Researcher: What surface does this antibody cover on its target, a DUF6362 domain-containing protein from Pelagibius?

The target sequence is: MIAHEPGPRCGRESSKAEFRTKLTIQHGYKLAEEAGRDQPSLKDAIWELLMEAADTLKRLPNRERGWLTATSRAHWPEVVRDFDTGGSRSRVVRLRRAPASAEAIDRMDEVLQWLVHAGGAKPQRDVGVLFGLACGLKVMSLKQRYGCGRRTVYDIRDRSLLRLCKWLSGDVGKRRY

The starting heavy-chain and light-chain variable domains are: VH: EVQLVESGGGLVKPGGSLKLSCTASGFTFSSYGMSWVRQTPEKRLEWVAFIGFVDGNQYYPDTVKGRFTISRDNAENTLYLQMSSLKSEDTAIYYCARFGPYTFDYWGLGTTLTVSS VL: DIQMTQSPSSLSASLGGRVTITCKASQDIYEELAWYQHKPGKGPRLLIHYAVNLHPGIPSRFSGSGSGRDYSFSISNLEPEDVATYYCLQDYSGWSFGAGTKLELK

Structure prediction before any mutation:
């Protein structure tokens, strides 16, 4: 069992960073299998990782993580900050059980940075719908908050997940041979 | 500053083989998907190969599948295109391109392949 | 495969003018479309991503619009440096380019 100790960033060009992403994706596949998916896809794995990240964010002790997340927040899409900051009235953060593990926090930070690649032409809507669903928000609340036009909430989620698949693995929808 | 430099182009007879290289600098090569795109004499742009960074998955259009192989050496920051069974319609300028946060964002200047008898 | 029909194939316009180029996809591509400028001896330059978003560092006289299958790209206040060939790219499923539009100034 290898314990990961988070530290200051060293840059993103190391083989260590590439290895971490592979481990995160493998964890996503494990989560999808535990959720009952038979032979889960990369899209399924990423969806489970987003739900885990949303849960981890809710578990964090807000004051003590301030400096740790300040650098990470600079790399997260603006919509994540809209949940945590701004003119919003009180946010209810429920702590249910033990704090998140160091590994879960590291995965959360990486997965939340991926969200910059999930948005398309309307990135605040796309990421807001995707992450809002991962946070457990209701479909009607997301429609009211972001406006979906001719797209359903689930169409927006699915397209956003596929953008992440393309970014992470190059899945172009063509047969590999 | 992001820089992509292709090399290895030249004149080849039909049926021949050639390997192109693209050396990358100014970014973390191992964290990006990479692609080869070509411009034909008719000025059409055609995607020819893509390689991912996480699992190294390779993708090709039907026009080159089985004849071209994309590969990468992350230790050398180099992308390759091995081409075989070359045809006259493969004559083109070949560009190396990085797949950025949104789409192909940085491209090289290209290297020219001419397939002629 | 997704075909991109780009028109017109060539344009001639005056300095300071405005031009519009269109691309039509063979199916809905969900705004997964980019616009490129290409000059001889150089690599393509990304101008617009996701149909409407100006890429960082690109002047605001370039713009894009559209949805579904139908997309447009415009250049206002034409400058001599805009002489180039312009391409759309869909990256919804694989990658397909339009045939290109050669822009010349009079």
């Amino acid at each position: 069992m290898i314990a990961h100790e988070p530290g200051p960033r060293c840059g993103r060009e190391s083989s260590k960073a590439e290895f971490r992403t592979k481990l995160t994706i493998q964890h996503g596949y494990k989560l999808a299998e535990e959720a009952g998916r038979d032979q889960p896809s990369l899209k399924d794995a990423i969806w489970e990782l987003l739900m885990e990240a949303a849960d981890t964010l809710k578990r964090l002790p807000n004051r003590e993580r301030g400096w740790l997340t300040a650098t990470s927040r600079a790399h997260w899409p603006e919509v994540v900050r809209d949940f945590d900051t701004g003119g919003s009235r009180s946010r209810v953060v429920r702590l249910r059980r033990a704090p998140a593990s160091a590994e879960a926090i590291d995965r959360m930070d990486e997965v939340l940075q991926w969200l910059v690649h999930a948005g398309g032409a309307k990135p605040q809507r796309d990421v807001g719908v995707l992450f809002g669903l991962a946070c457990g928000l209701k479909v009607m609340s997301l429609k009211q908050r972001y406006g979906c036009g001719r797209r359903t909430v689930y169409d927006i989620r699915d397209r956003s997940l596929l953008r992440l698949c393309k970014w992470l693995s190059g899945d172009v929808g063509k047969r590999r041979y | 500053e992001v820089q992509l430099v292709e090399s290895g182009g030249g004149l080849v007879k039909p049926g021949g083989s050639l390997k192109l290289s693209c050396t990358a600098s100014g970014f973390t090569f191992s964290s990006y998907g990479m692609s080869w795109v070509r411009q034909t004499p008719e000025k059409r742009l055609e995607w020819v190969a893509f390689i991912g960074f996480v699992d190294g998955n390779q993708y090709y259009p039907d026009t080159v599948k089985g004849r071209f192989t994309i590969s990468r050496d992350n230790a050398e920051n180099t992308l390759y295109l091995q081409m075989s069974s070359l045809k006259s319609e493969d004559t083109a300028i070949y560009y190396c391109a990085r797949f950025g946060p949104y789409t192909f964002d940085y491209w090289g200047l290209g290297t020219t392949l001419t397939v002629s008898s | 495969d997704i075909q991109m029909t780009q028109s017109p194939s060539s344009l001639s316009a005056s300095l300071g003018g405005r031009v519009t180029i269109t691309c039509k996809a063979s199916q809905d591509i969900y705004e997964e479309l980019a616009w490129y400028q290409h000059k001889p001896g150089k690599g393509p330059r990304l101008l617009i991503h996701y149909a409407v978003n100006l890429h960082p560092g690109i002047p605001s006289r370039f713009s894009g619009s559209g949805s579904g299958r139908d997309y447009s790209f415009s250049i206002s206040n034409l400058e001599p440096e805009d002489v180039a060939t312009y391409y759309c790219l869909q990256d919804y499923s694989g990658w397909s380019f339009g045939a290109g539009t050669k822009l010349e100034l009079k």

Modeller: It covers several helices and their adjoining loops. The light chain faces a basic stretch, including target Arg151, Arg159, Arg163 and Lys166, while the heavy chain lies over a more hydrophobic patch around target Ile25, Trp167 and Leu168. Numbering runs sequentially along each chain, not by an antibody scheme. All structures and binding outcomes here are computer predictions, not measurements.

Researcher: What does heavy-chain Val54 to Phe do in CDR-H2?

Modeller: The mutant is predicted to bind more tightly and becomes the best design so far. Valine rests against target Ile25 and Leu168, whereas the ring lies along Thr21, Lys22 and Ile25. The larger nonpolar side chain probably covers more of that helix, outweighing a lost contact between light-chain Tyr50 and target Arg163.

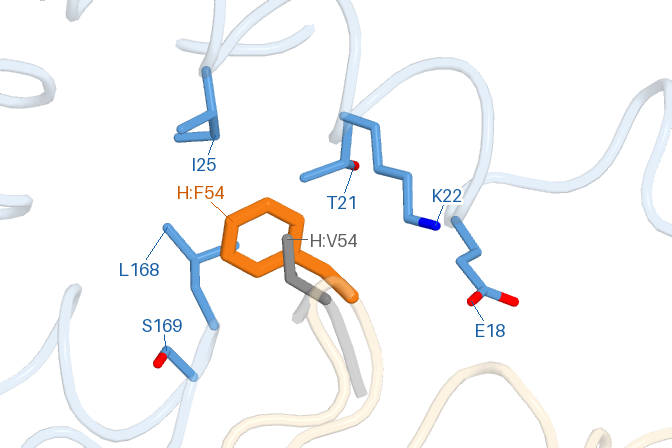
Heavy-chain Val54 to Phe near target Thr21, Lys22, Ile25 and Leu168, with the old side chain gray, the new one orange and target residues blue. Only one of the repeated predictions is pictured each time, with dashes for its possible hydrogen bonds; the text follows the consensus of the predictions, so the two can differ.

Researcher: On that background, what about heavy-chain Pro101 to Tyr with light-chain Gly94 to His?

Modeller: Predicted affinity is much higher, and both mutations join the best design so far. In CDR-H3, proline only grazes target His117 and Trp167, while tyrosine settles against Val116 and His117. In CDR-L3, glycine hardly reaches the target, while histidine hydrogen-bonds to the backbone of target Gly170 and leans on Val172. Both seem to fill underused space, but this mutant cannot divide the credit.

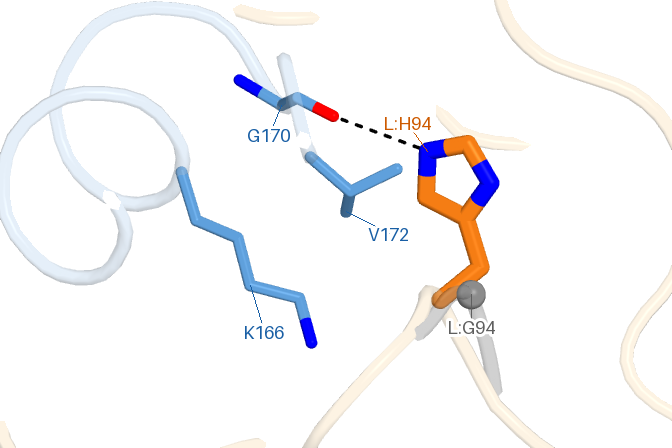
Light-chain Gly94 to His beside target Lys166, Gly170 and Val172.

Researcher: How does heavy-chain Phe54 to Lys fare alongside light-chain Ser93 to Asp?

Modeller: This pair is predicted to bind far more weakly, with no reliable placement on the target. Phenylalanine covers target Thr21, Lys22 and Ile25 and shares a backbone hydrogen bond with Leu168; serine merely brushes Lys166 and Val172. A positive charge may suit the patch beside target Lys22 poorly, though either mutation could be responsible.

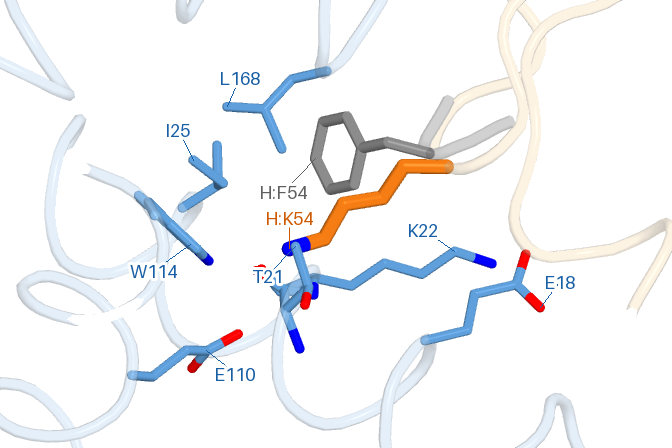
Heavy-chain Phe54 to Lys, laid onto the earlier pose, near target Thr21, Lys22, Ile25 and Leu168.

Researcher: And the neighbouring heavy-chain Phe53 to Asp?

Modeller: Predicted affinity is much lower, and the binding arrangement becomes uncertain. The original ring sits against target Trp167 and Leu168. A short, charged aspartate probably cannot replace that broad nonpolar surface, and burying its charge would be costly.

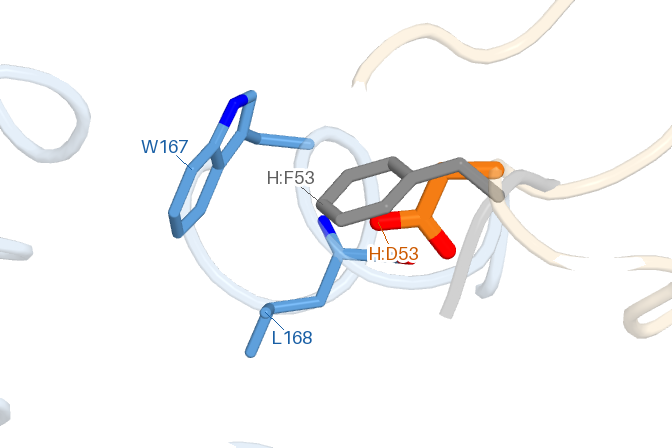
Heavy-chain Phe53 to Asp, superimposed on the earlier pose, with target Trp167 and Leu168.

Researcher: What happens in CDR-L1 with light-chain Asp28 to Tyr?

Modeller: The antibody is predicted to bind more weakly. Aspartate forms a salt bridge with target Arg151, whereas tyrosine finds no lasting partner. The antibody shifts: light-chain Tyr30 loses Arg151 and light-chain Glu32 no longer lies snugly against target Arg163, although light-chain Tyr50 regains that arginine. The charge pair appears to hold this edge in place.

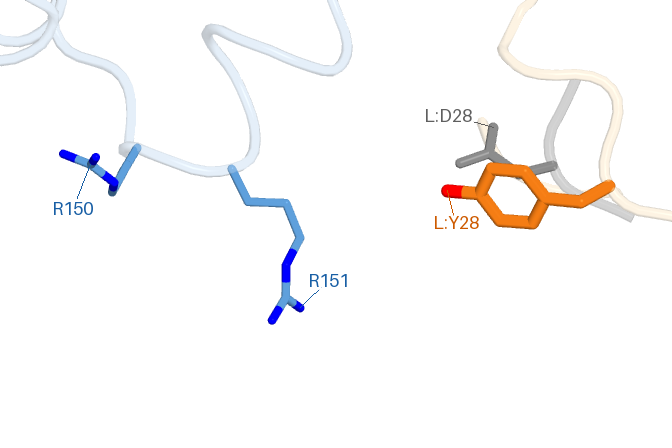
Light-chain Asp28 to Tyr near target Arg150 and Arg151.

Researcher: What does light-chain His94 to Val give?

Modeller: Much lower predicted affinity. The hydrogen bond to the backbone of target Gly170 disappears, and valine only skims Val172 and Arg175. The pose moves, and heavy-chain Tyr101 loses target Val116. As a single change, this suggests histidine matters in its own right, probably through its reach and a polar group that valine lacks.

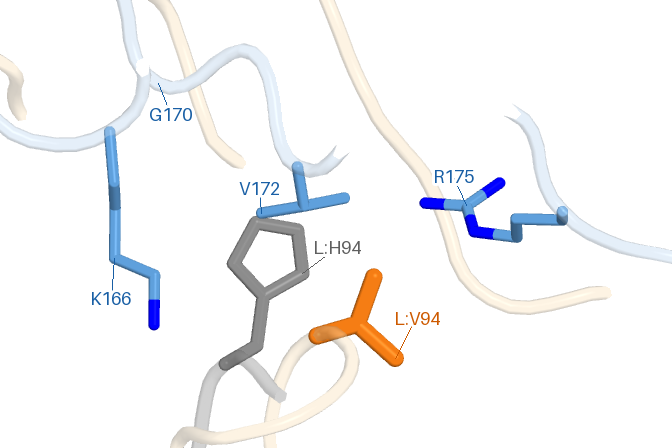
Light-chain His94 to Val with target Lys166, Gly170, Val172 and Arg175.

Researcher: Suppose heavy-chain Gly52 to Gln is combined with light-chain Tyr50 to Leu?

Modeller: That mutant is predicted to bind much more weakly and yields no trustworthy complex. Glycine lies just within reach of target Ser169, and tyrosine, in CDR-L2, rests on target Gly120 and Ala121. Glutamine might crowd CDR-H2, or leucine might fit the target loop poorly; the two effects cannot be separated.

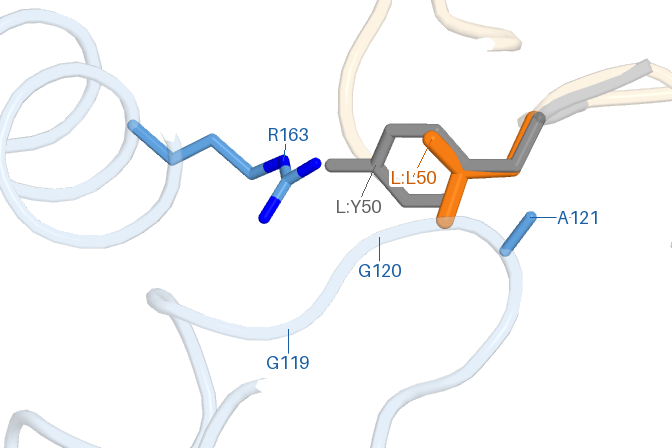
Light-chain Tyr50 to Leu, placed on the earlier pose, near target Gly119, Gly120, Ala121 and Arg163.

Researcher: How about heavy-chain Tyr101 to Phe?

Modeller: Predicted affinity is essentially unchanged, so tyrosine stays. Phenylalanine keeps the contacts with target Val116 and His117, which suggests the hydroxyl is dispensable. It also meets the target's N-terminal stretch from Ala3 to Pro6, without any evident benefit.

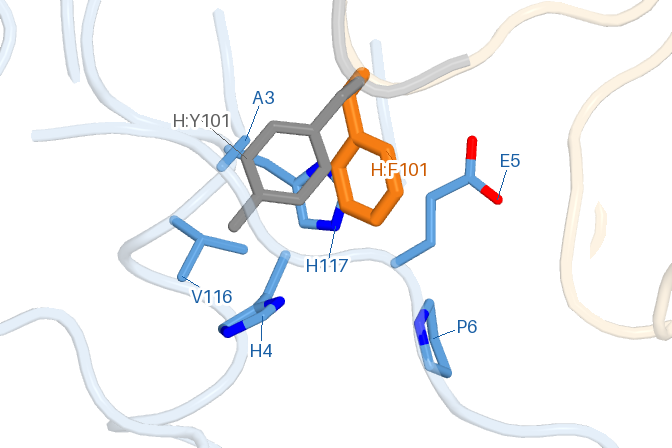
Heavy-chain Tyr101 to Phe with target Ala3 through Pro6, Val116 and His117.

Researcher: What comes of heavy-chain Phe54 to Ile together with heavy-chain Phe99 to Pro?

Modeller: Together they are predicted to bind far more weakly, and no dependable pose emerges. One ring is removed from the target helix bearing Thr21, Lys22 and Ile25, the other from target Lys166. Isoleucine offers less reach, and proline could distort CDR-H3, but neither can be blamed alone.

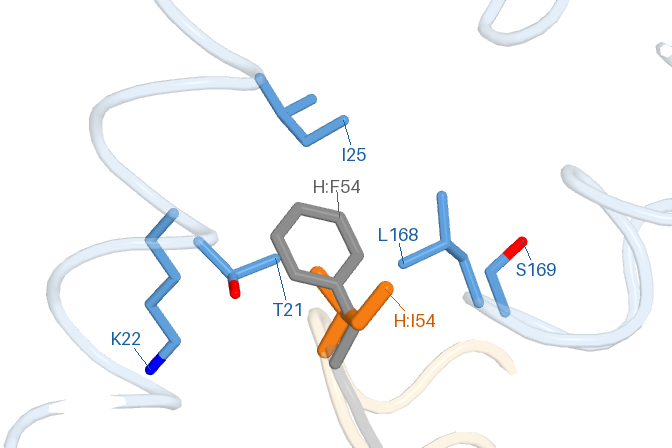
Heavy-chain Phe54 to Ile, overlaid on the earlier pose, near target Thr21, Lys22, Ile25 and Leu168.

Researcher: And light-chain Tyr30 to Phe?

Modeller: The mutant is predicted to bind about as tightly, and the mutation is not carried forward. Either ring lies against target Arg151 and Arg159, with phenylalanine also touching Asp155. The aromatic face, which can sit along arginine side chains, seems to supply what matters here.

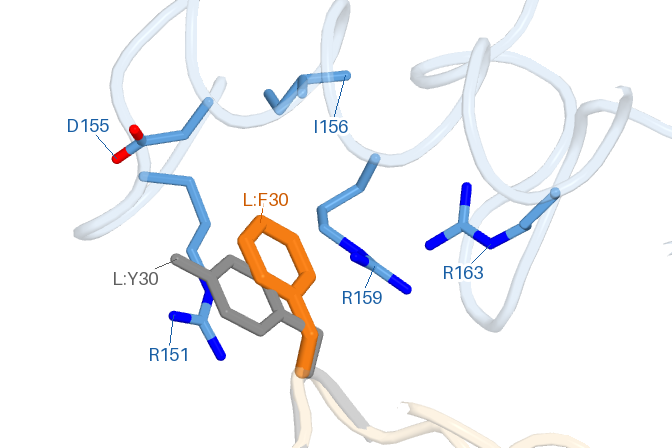
Light-chain Tyr30 to Phe beside target Arg151, Asp155 and Arg159.

Researcher: What about heavy-chain Asp55 to Ser with light-chain His94 to Gln?

Modeller: Predicted affinity is far lower, and the antibody's position is unresolved. Aspartate has only a glancing contact with target Ser169, while histidine engages Gly170 and Val172. Glutamine can hydrogen-bond but may not reproduce the ring's geometry. That would fit the valine result, although the heavy-chain mutation could also contribute.

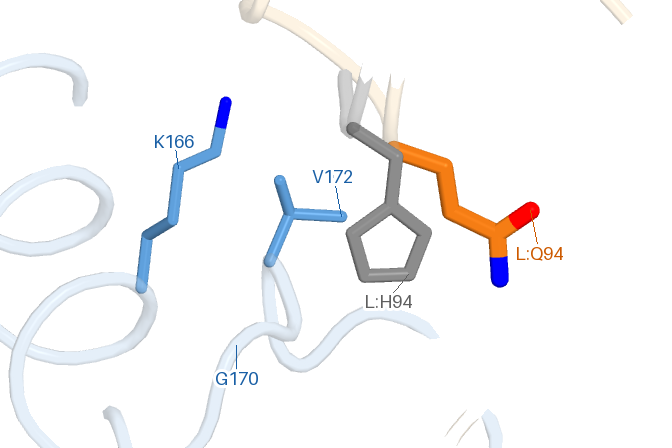
Light-chain His94 to Gln near target Lys166, Gly170 and Val172.

Researcher: How does heavy-chain Phe99 to Trp turn out?

Modeller: It is predicted to bind more weakly. Tryptophan keeps the contact with target Lys166 and adds a hydrogen bond to its backbone, and light-chain Tyr50 picks up target Arg163. However, heavy-chain Tyr59 and light-chain His94 lose their hydrogen bonds to the target backbone at Asp171 and Gly170, respectively, and heavy-chain Tyr101 leaves target Val116. The bulkier ring probably gains locally at its neighbours' expense.

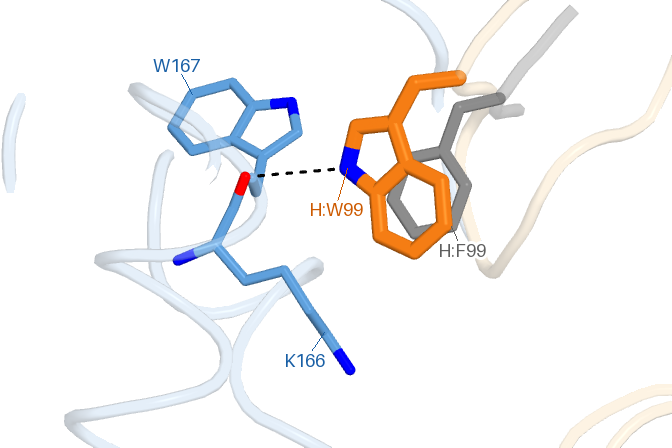
Heavy-chain Phe99 to Trp with target Lys166 and Trp167.

Researcher: What is the effect of light-chain Glu31 to Leu?

Modeller: Predicted affinity is lower. Glutamate forms salt bridges with target Arg150 and Arg151; leucine instead touches target Ala121. As the antibody shifts, light-chain Asp28 and Tyr30 both lose Arg151, and light-chain Glu32 sits less closely against target Arg163. These CDR-L1 contacts seem to support one another, so removing one charge disturbs the group.

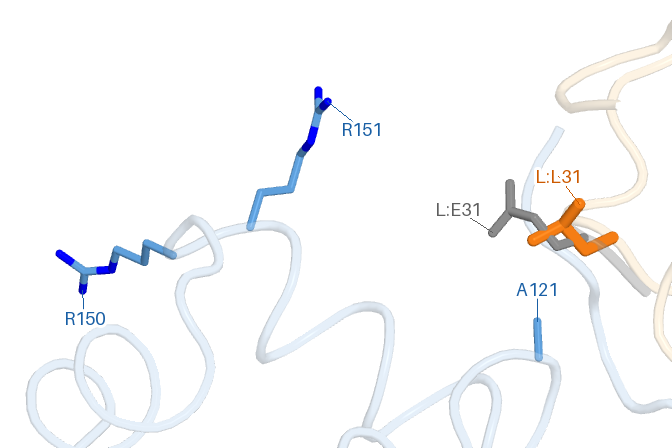
Light-chain Glu31 to Leu near target Ala121, Arg150 and Arg151.

Researcher: And heavy-chain Phe53 to Ile?

Modeller: This mutant is predicted to bind much more weakly, with no convincing placement. Isoleucine is nonpolar, yet it fails to stand in for the ring against target Trp167 and Leu168. Taken with the aspartate result, this suggests the site needs phenylalanine's size or flat shape as well as its hydrophobicity.

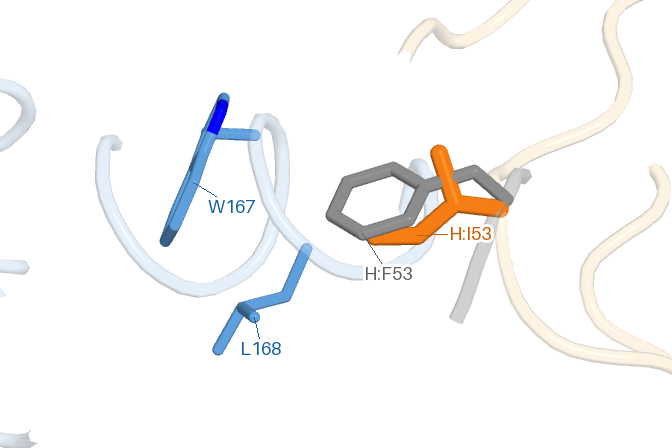
Heavy-chain Phe53 to Ile, laid onto the earlier pose, beside target Trp167 and Leu168.

Researcher: What does light-chain Tyr50 to Asp do?

Modeller: Predicted affinity is higher, making this the best design so far. Aspartate touches target Gly120 and Ala121 just as tyrosine does, so its own contacts do not explain the gain. Elsewhere, heavy-chain Phe99 reaches target Trp167, heavy-chain Tyr101 makes a backbone hydrogen bond with target His117, and light-chain Glu32 adds a salt bridge to target Lys166. A small acidic residue may let the antibody settle better against this basic surface.

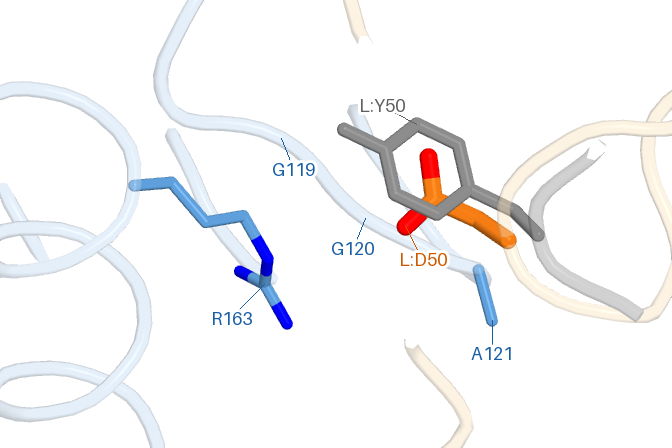
Light-chain Tyr50 to Asp with target Gly119, Gly120, Ala121 and Arg163.

Researcher: From there, what about light-chain Trp95 to Phe?

Modeller: The antibody is predicted to bind far more weakly, and its pose can no longer be trusted. Tryptophan lies against target Lys166. The smaller ring may cover that side chain less well or give CDR-L3 less support, though the contacts cannot settle which.

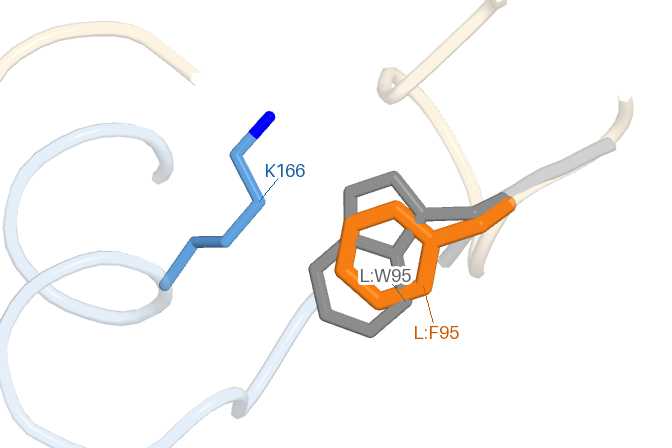
Light-chain Trp95 to Phe, superimposed on the earlier pose, beside target Lys166.

Researcher: Which design is best overall?

Modeller: The one carrying heavy-chain Val54 to Phe and Pro101 to Tyr, plus light-chain Tyr50 to Asp and Gly94 to His. It is predicted to bind much more tightly than the starting antibody, though its modelled interface is only moderately confident.

Its sequences are: VH: EVQLVESGGGLVKPGGSLKLSCTASGFTFSSYGMSWVRQTPEKRLEWVAFIGFFDGNQYYPDTVKGRFTISRDNAENTLYLQMSSLKSEDTAIYYCARFGYYTFDYWGLGTTLTVSS VL: DIQMTQSPSSLSASLGGRVTITCKASQDIYEELAWYQHKPGKGPRLLIHDAVNLHPGIPSRFSGSGSGRDYSFSISNLEPEDVATYYCLQDYSHWSFGAGTKLELK

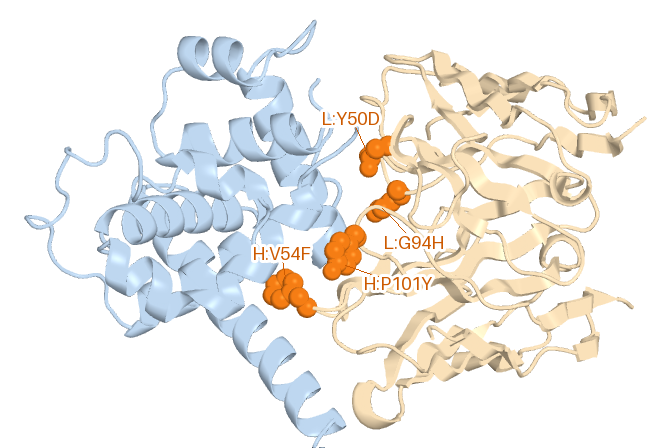
The whole final complex, with the target pale blue, the antibody pale orange and side chains that differ from the start as orange spheres.

Researcher: So what does this target want from a binder?

Modeller: The predictions favor aromatic rings on the heavy-chain side: Phe53 against target Trp167 and Leu168, Phe54 along target Thr21, Lys22 and Ile25, Phe99 beside target Lys166, and Tyr or Phe at position 101 by target His117.

On the light-chain side, they favor acids facing the basic stretch: Asp28 and Glu31 for target Arg150 and Arg151, and Glu32 and Asp91, neither mutated here, for target Arg159, Arg163 and Lys166. They also favor light-chain Tyr or Phe at position 30, Asp50 by target Gly120 and Ala121, His94 bonding to the backbone of target Gly170, and Trp95 against target Lys166.

They argue against trading light-chain Asp28 or Glu31 for uncharged bulk, replacing heavy-chain Phe53 or light-chain His94 with smaller nonaromatic residues, enlarging heavy-chain Phe99, or shrinking light-chain Trp95.